Mutations in a minibinder designed against an anti-sigma factor antagonist

The target was an anti-sigma factor antagonist from Microbacteriaceae, possibly a single domain of that protein. Its binding site was a largely helical surface with adjoining loops, mixing hydrophobic, small polar and positively charged side chains.

Target sequence: MTITTETIEPDITILNVGDRLTASSAQELRAAVRRAVDAGSPRIVVELSEVRVMDSSGLGALVSALKIARQAGGDLRIASPSRQVAMALTLSNLDRLLVGFDCAAAAYRE

Starting binder, 82 residues: SEEESESDSETDELLYRIARKVTKFTEKFMSTSDPDEKYKILQRVKTIVDVFSAWADDDDDEELKKLSRYLKRQFRRIKKQQ

Backbone model:
Amino acid sequence: MTITTETIEPDITILNVGDRLTASSAQELRAAVRRAVDAGSPRIVVELSEVRVMDSSGLGALVSALKIARQAGGDLRIASPSRQVAMALTLSNLDRLLVGFDCAAAAYRE
Amino acid sequence: SEEESESDSETDELLYRIARKVTKFTEKFMSTSDPDEKYKILQRVKTIVDVFSAWADDDDDEELKKLSRYLKRQFRRIKKQQ
């Protein structure tokens, strides 16, 4: 499991999550968000386009990561959520907290 | 501070709403005889319970843990009828 990082503005970071976002990758996601926040980039986008496997632990990790970003005065948004991910967020009333976008470039655009 | 108090109030409202939603799913599960509807409700409740359980395991929020326990109880009620 690998999360790669790209900074597009001084305070915006894109986290590209690989194939799986599950319990095994949740700690790395939180750590990547913490590092971005500590580096002064507290506006986070989690790119989901390459994720093929996501479960409830992965969704819980996204919510935990959102809390980290917001505590630093930033935010966490998601890009390219699958239909399954979008449905799970709506079911759990988390779709207003974890706002989804078609692509990472659109996440913080006016 | 007022900011912390306001944040707690919004979190409590969100948690209350999801508890109510799962309660309504449980009631619908008990009242329908359609096996396809029962299966869909079971899947939806399981998804909700698993998400909040995972979040509760990662957070020291007492209200979130109380919600997680409530949601698990509702899921167990549904499973007993399966």

All structures and effects described here were predicted by modelling, and none was checked by experiment. Each variant was made from, and compared with, the best design so far.

1. F25N gave a poorer predicted binder. Phe25, in the binder's first helix, had only grazed target Leu91, and the variant could not be placed reliably. So slight a contact hardly explained the result; the ring may have supported the binder's own fold.

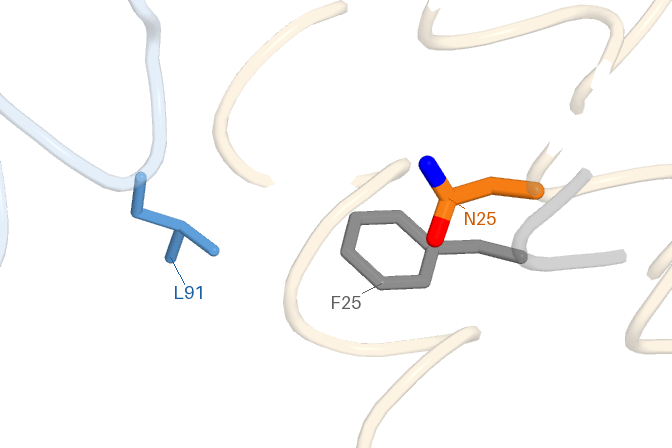
F25N beside target Leu91, with the old side chain in gray, the new one in orange and target residues in blue. Throughout, dashed lines are the polar contacts of just the one model drawn; the text follows the consensus of the predictions, so the two can differ.

2. I18T left an equally good predicted binder, or nearly so, and was not kept. In the first helix, Ile18 had rested against target Ser92 and Asn93, whereas threonine hydrogen-bonded to Asn93. Binder Ser7 and Asp59 gained packing with target Arg70 and Lys67, respectively. The new contacts may have offset the lost ones.

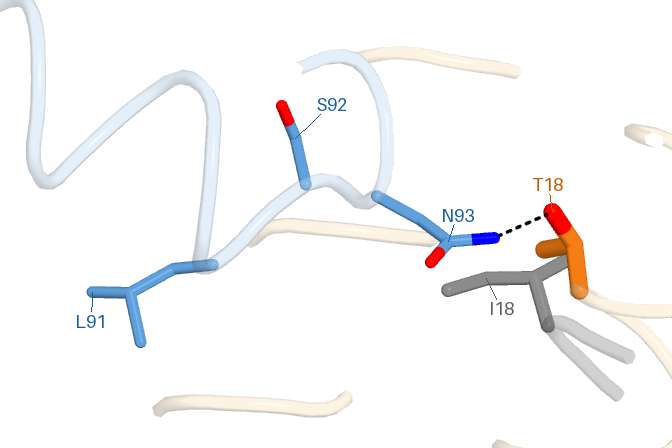
I18T with target Leu91, Ser92 and Asn93.

3. D50Y produced a much poorer predicted binder, with an uncertain binding mode. Asp50, in the second helix, had just brushed target Ser56. A bulky ring may not have fitted there, although the contacts did not establish a cause.

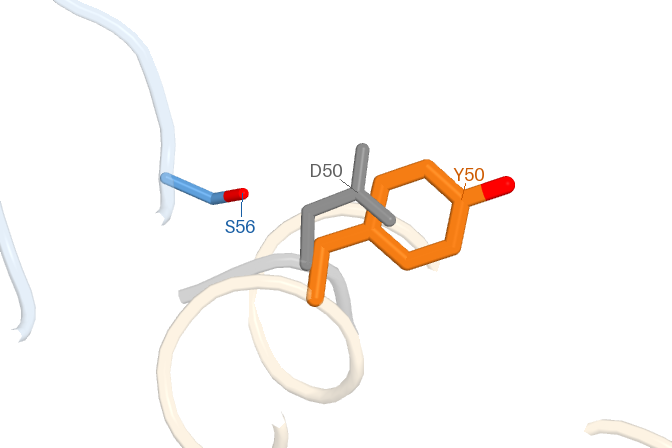
D50Y next to target Ser56.

4. I18M+K21A+E27K+I48V was a poorer predicted binder and had no dependable placement. Binder Lys21, in the first helix, had hydrogen-bonded to target Asn93 and the backbone of Thr90 and Leu91, which an alanine side chain cannot do. Binder Ile18 had met target Ser92 and Asn93, and Ile48 had met Leu91, while position 27 had lacked a lasting contact. No single mutation could be blamed.

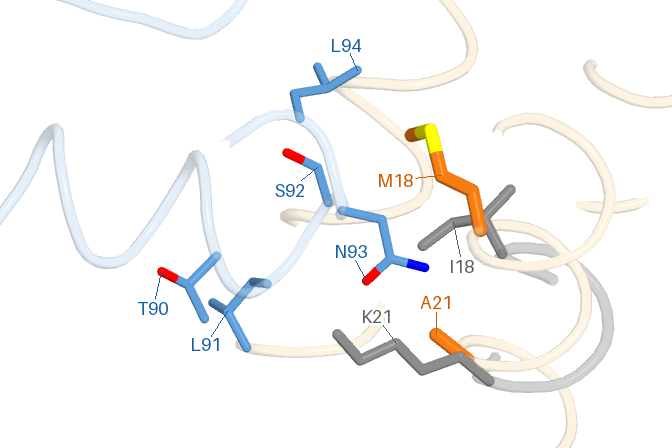
K21A and I18M overlaid on the earlier design's pose, with target Thr90 through Leu94.

5. K21E made the design a poorer predicted binder, and its position on the target became unclear. Lysine's amino group can donate hydrogen bonds to backbone carbonyls such as those of target Thr90 and Leu91. Glutamate probably lost these bonds while bringing negative charge toward the same oxygens.

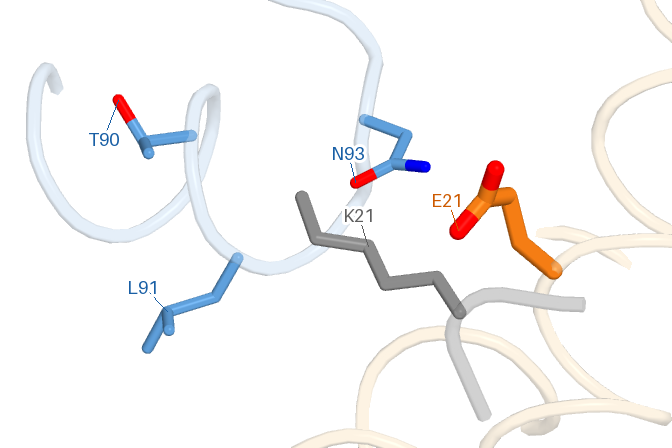
K21E beside target Thr90, Leu91 and Asn93.

6. With E4L+K21A+I48V+F52H, the design became a far poorer predicted binder. No reliable complex emerged. Besides removing the binder's Lys21 hydrogen bonds, the set shortened Ile48 beside target Leu91 and made position 52 more polar beside target Ser92, plausibly eroding neighboring contacts together. Binder Glu4 had had no persistent partner.

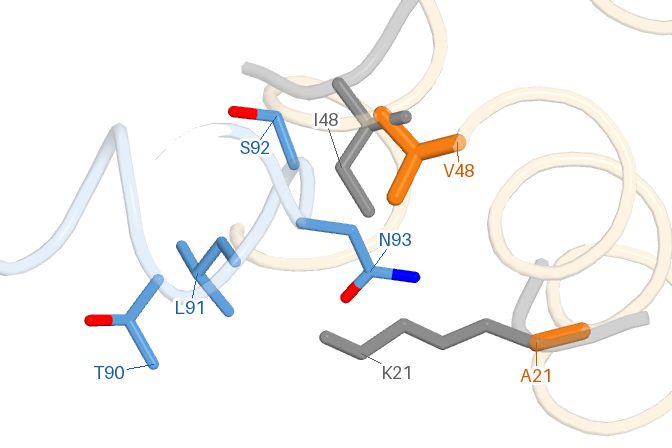
K21A and I48V superposed on the earlier design's pose, near target Thr90 through Asn93.

7. L14V+R17T+K21I+D59N yielded a much poorer predicted binder, whose docking was unresolved. Threonine removed the positive charge of binder Arg17 near target Arg96, in principle a relief. That may have been outweighed by shortening binder Leu14 against target Leu97, replacing Lys21, and losing the salt bridge from the binder's loop residue Asp59 to target Lys67.

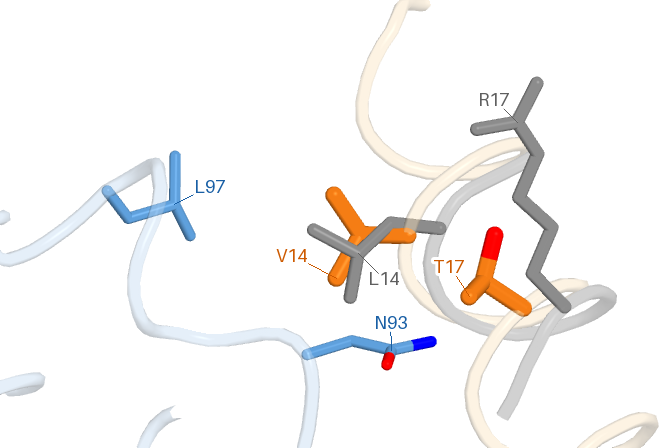
L14V and R17T laid onto the earlier design's pose, with target Asn93 and Leu97.

8. L14M+K21F+T47I was a poorer predicted binder. Binder Met14 preserved the contact with target Leu97. In the second helix, Ile47 settled against target Leu91 and Ser92, where threonine had only skimmed Ala88 and Leu91. Binder Phe21 leaned on target Asn93 without lysine's hydrogen bonds, a loss the added packing may not have repaid.

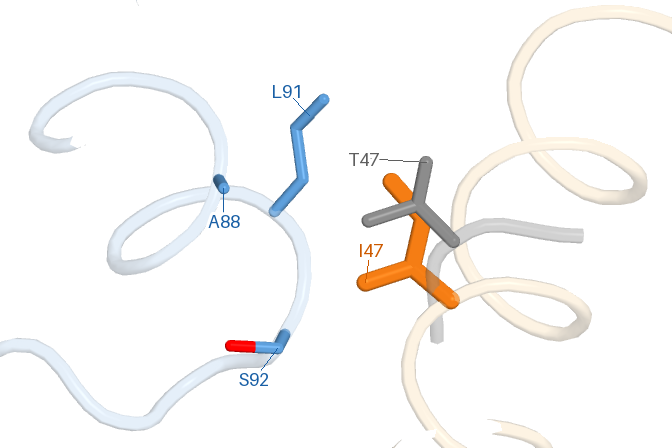
T47I with target Ala88, Leu91 and Ser92.

9. A far poorer predicted binder resulted from I18L+K21A+T23S+D57E. Its orientation was uncertain. Binder Thr23 and Asp57 had not engaged the target consistently, so suspicion fell on the reshaped position 18, beside target Ser92 and Asn93, and the missing Lys21 hydrogen bonds.

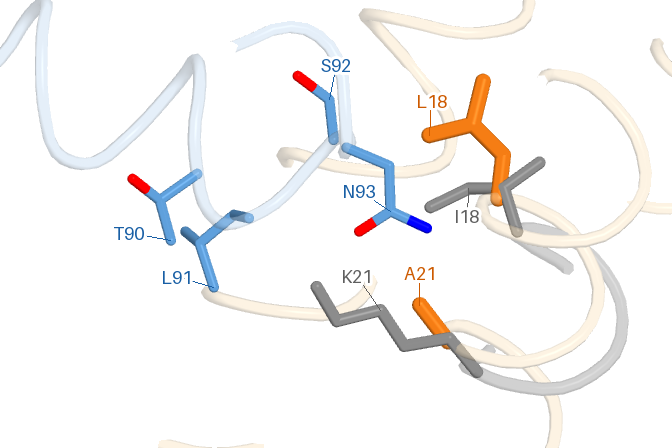
K21A and I18L placed on the earlier design's pose, alongside target Thr90 through Asn93.

10. V51M alone gave a much poorer predicted binder, without a trustworthy model of the complex. Val51, in the binder's second helix, had sat against target Ser56 and Leu59. Methionine is also hydrophobic but longer, suggesting that space here was tight.

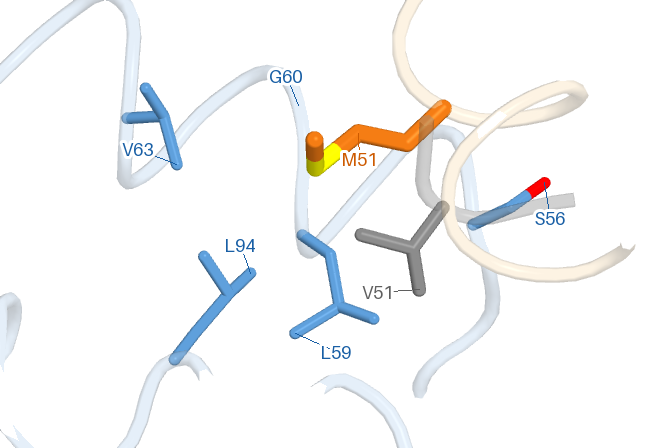
V51M among target Ser56, Leu59, Gly60, Val63 and Leu94.

11. K21I+I48T+D50I proved a far poorer predicted binder and could not be positioned with confidence. It removed the binder's Lys21 hydrogen bonds, put a hydroxyl where Ile48 had met target Leu91, and replaced Asp50 with a hydrophobic residue near target Ser56. Any of these could have contributed.

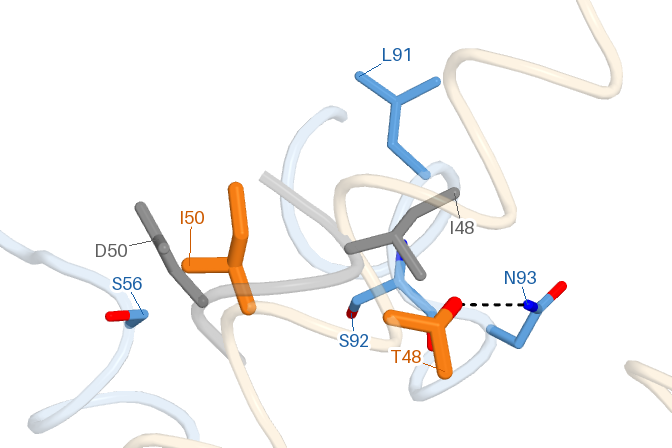
I48T and D50I with target Ser56, Leu91, Ser92 and Asn93.

12. K21R+I48L+V51A+D58M led to a poorer predicted binder with no settled binding mode. Binder Asp58 had formed a salt bridge with target Arg30 and a hydrogen bond with Ser64, neither of which methionine could reproduce. Binder positions 21 and 48 kept their chemistry but changed shape near target Leu91, and position 51 shrank beside Ser56 and Leu59. The effects were inseparable.

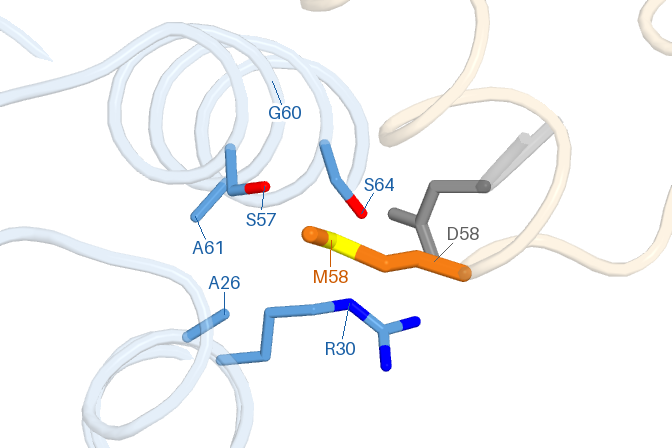
D58M with target Arg30, Ser64 and nearby residues.

13. F52V was a poorer predicted binder. Phe52, in the binder's second helix, had lain against target Ser92, whereas valine maintained no contact with the target. The smaller side chain apparently fell short.

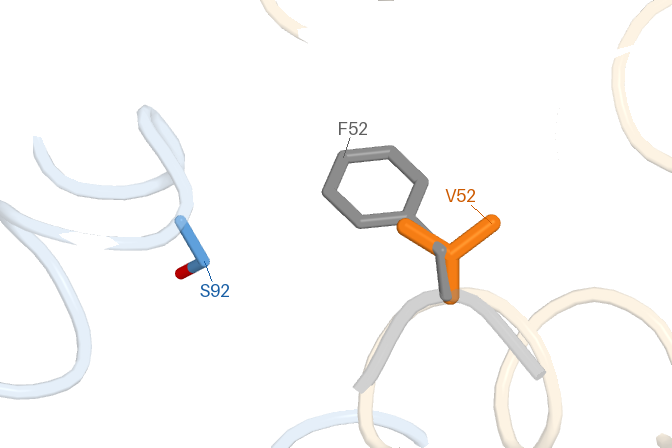
F52V opposite target Ser92.

14. L14I+K21F+F52D created a much poorer predicted binder, and its placement was doubtful. The set altered the branching of binder Leu14 beside target Leu97, removed the Lys21 hydrogen bonds, and exchanged the ring at target Ser92 for a short acid. Burying that charge could have been costly.

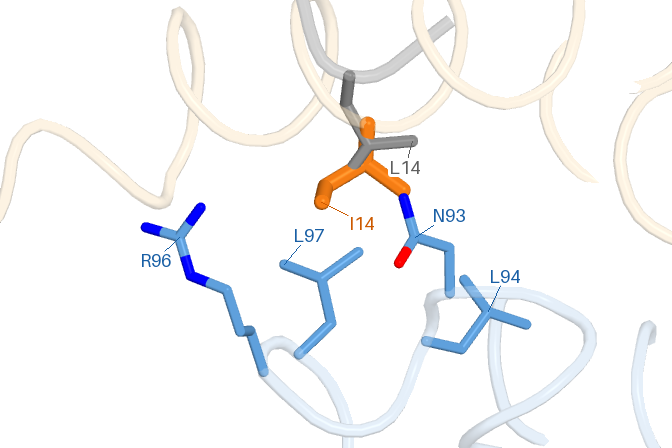
L14I with target Asn93, Leu94, Arg96 and Leu97.

15. K21A+R44L+F52H was a far poorer predicted binder, with no well-defined complex. Binder Arg44, in the second helix, had rested on target Leu91, while Lys21 had bonded to that residue's backbone and Phe52 had met Ser92. Changing them together probably loosened the hold on this stretch.

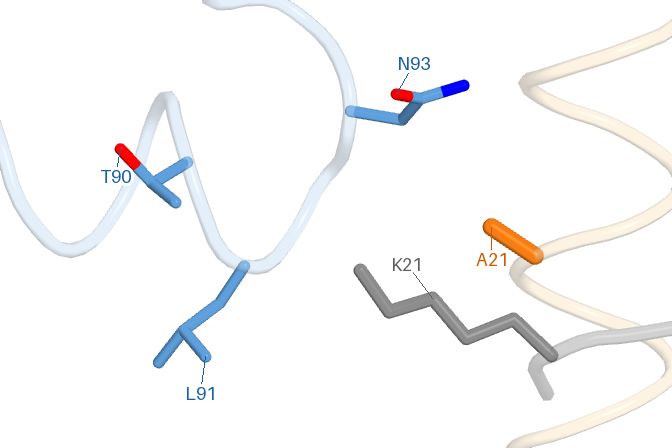
K21A near target Thr90, Leu91 and Asn93.

16. W55F gave a better predicted binder and became the best design so far. Trp55, in the binder's second helix, had contacted target Val63; phenylalanine reached both Val63 and Gly60. Glycine leaves a shallow spot on a helix, where the smaller ring perhaps sat more closely. Binder Ser7 now met target Arg70, and Thr11 hydrogen-bonded to Arg70 and touched Leu97. The hydrogen bond from binder Lys21 to target Asn93 and the salt bridge from binder Asp59 to target Lys67 were lost.

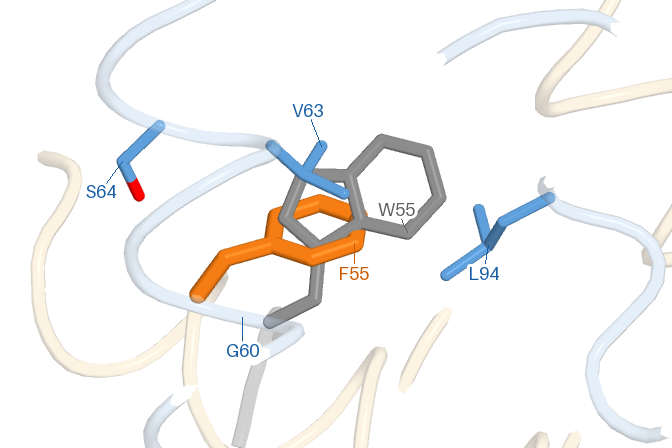
W55F with target Gly60, Val63, Ser64 and Leu94.

17. D12N+L14F+T47L+V51A, added to W55F, was a better predicted binder and was carried forward. Binder Leu47 spanned target Ser56, Leu59, Ala88, Leu91 and Ser92, where threonine had by then met only Ser92. Binder Ala51 just grazed target Ser56, Leu59 and Gly60, where valine had pressed on the first two. In the first helix, Phe14 extended the target Leu97 contact to Arg96, and Asn12 replaced a salt bridge to target Lys67 with a hydrogen bond. Binder Leu15 and Ile18 gained contacts with target Val63 and Leu94, respectively. Broader hydrophobic coverage was a likely explanation, though no mutation was isolated.

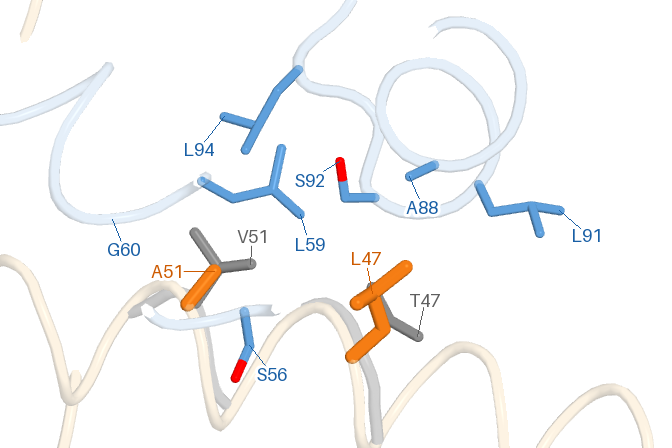
T47L and V51A with target Ser56, Leu59, Gly60, Ala88, Leu91, Ser92 and Leu94.

18. R17S+K21V+D58N yielded a better predicted binder and was retained. Binder Lys21 had by this stage only brushed target Asn93, so valine, which nestled against it, probably sacrificed little. Neither arginine nor serine at binder position 17 held a contact. Binder Asn58 gave up the salt bridge to target Arg30, while Ile18 and Leu47 lost touch with target Leu94 and Leu59, respectively. The contacts did not fully explain the gain.

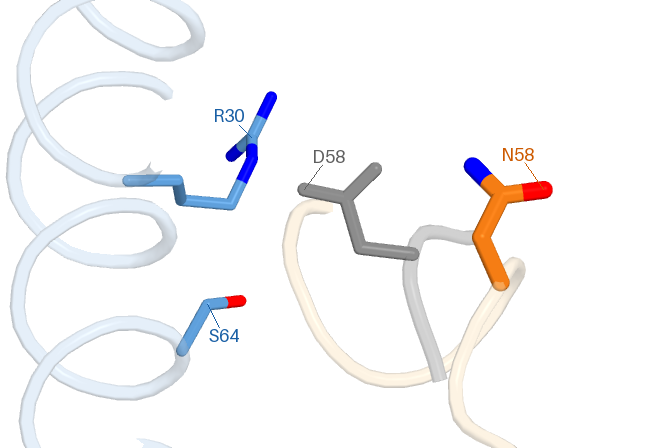
D58N with target Arg30 and Ser64.

The best design overall was variant 18, carrying D12N+L14F+R17S+K21V+T47L+V51A+W55F+D58N. It was a far better predicted binder than the starting design, with a confidently modelled interface.

Final binder: SEEESESDSETNEFLYSIARVVTKFTEKFMSTSDPDEKYKILQRVKLIVDAFSAFADNDDDEELKKLSRYLKRQFRRIKKQQ

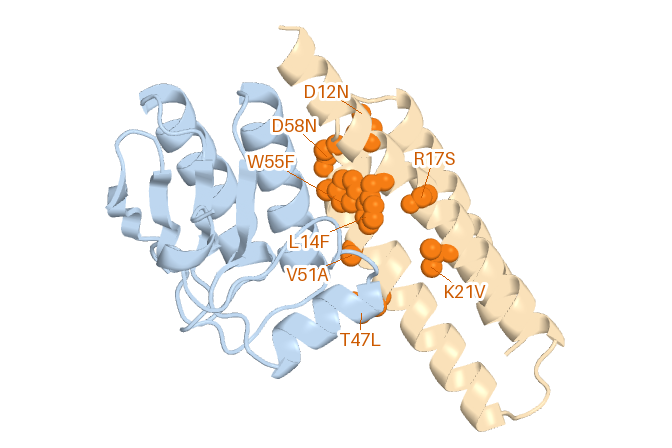
The final complex, with the target in pale blue, the binder in pale orange and side chains that differ from the start as orange spheres.

The predictions favored a hydrophobic center with carefully sized side chains. On the binder's second helix, this meant phenylalanine rather than tryptophan at 55, over target Gly60 and Val63, and a small residue at 51, against Ser56 and Leu59. Binder Leu47 and Ile48 covered the target's Leu91–Ser92 stretch, with Arg44 bonding to the Leu91 backbone. On the first helix, Phe14 and Leu15 enclosed target Leu97, and Val21 met Asn93. At the polar edge, the favored design offered target Lys67 acids or an amide from binder Asp8, Asp59 (its salt bridge restored) and Asn12. Binder Thr11 bonded to target Arg70, and Glu4 and Asp8 met Gln71.

The predictions disfavored methionine at binder position 51, tyrosine at 50, glutamate at 21, and exchanging Phe25 for asparagine or Phe52 for valine. Replacing Lys21 was favored only in a combination made after its hydrogen bonds had faded, so its value appeared to depend on the surrounding interface.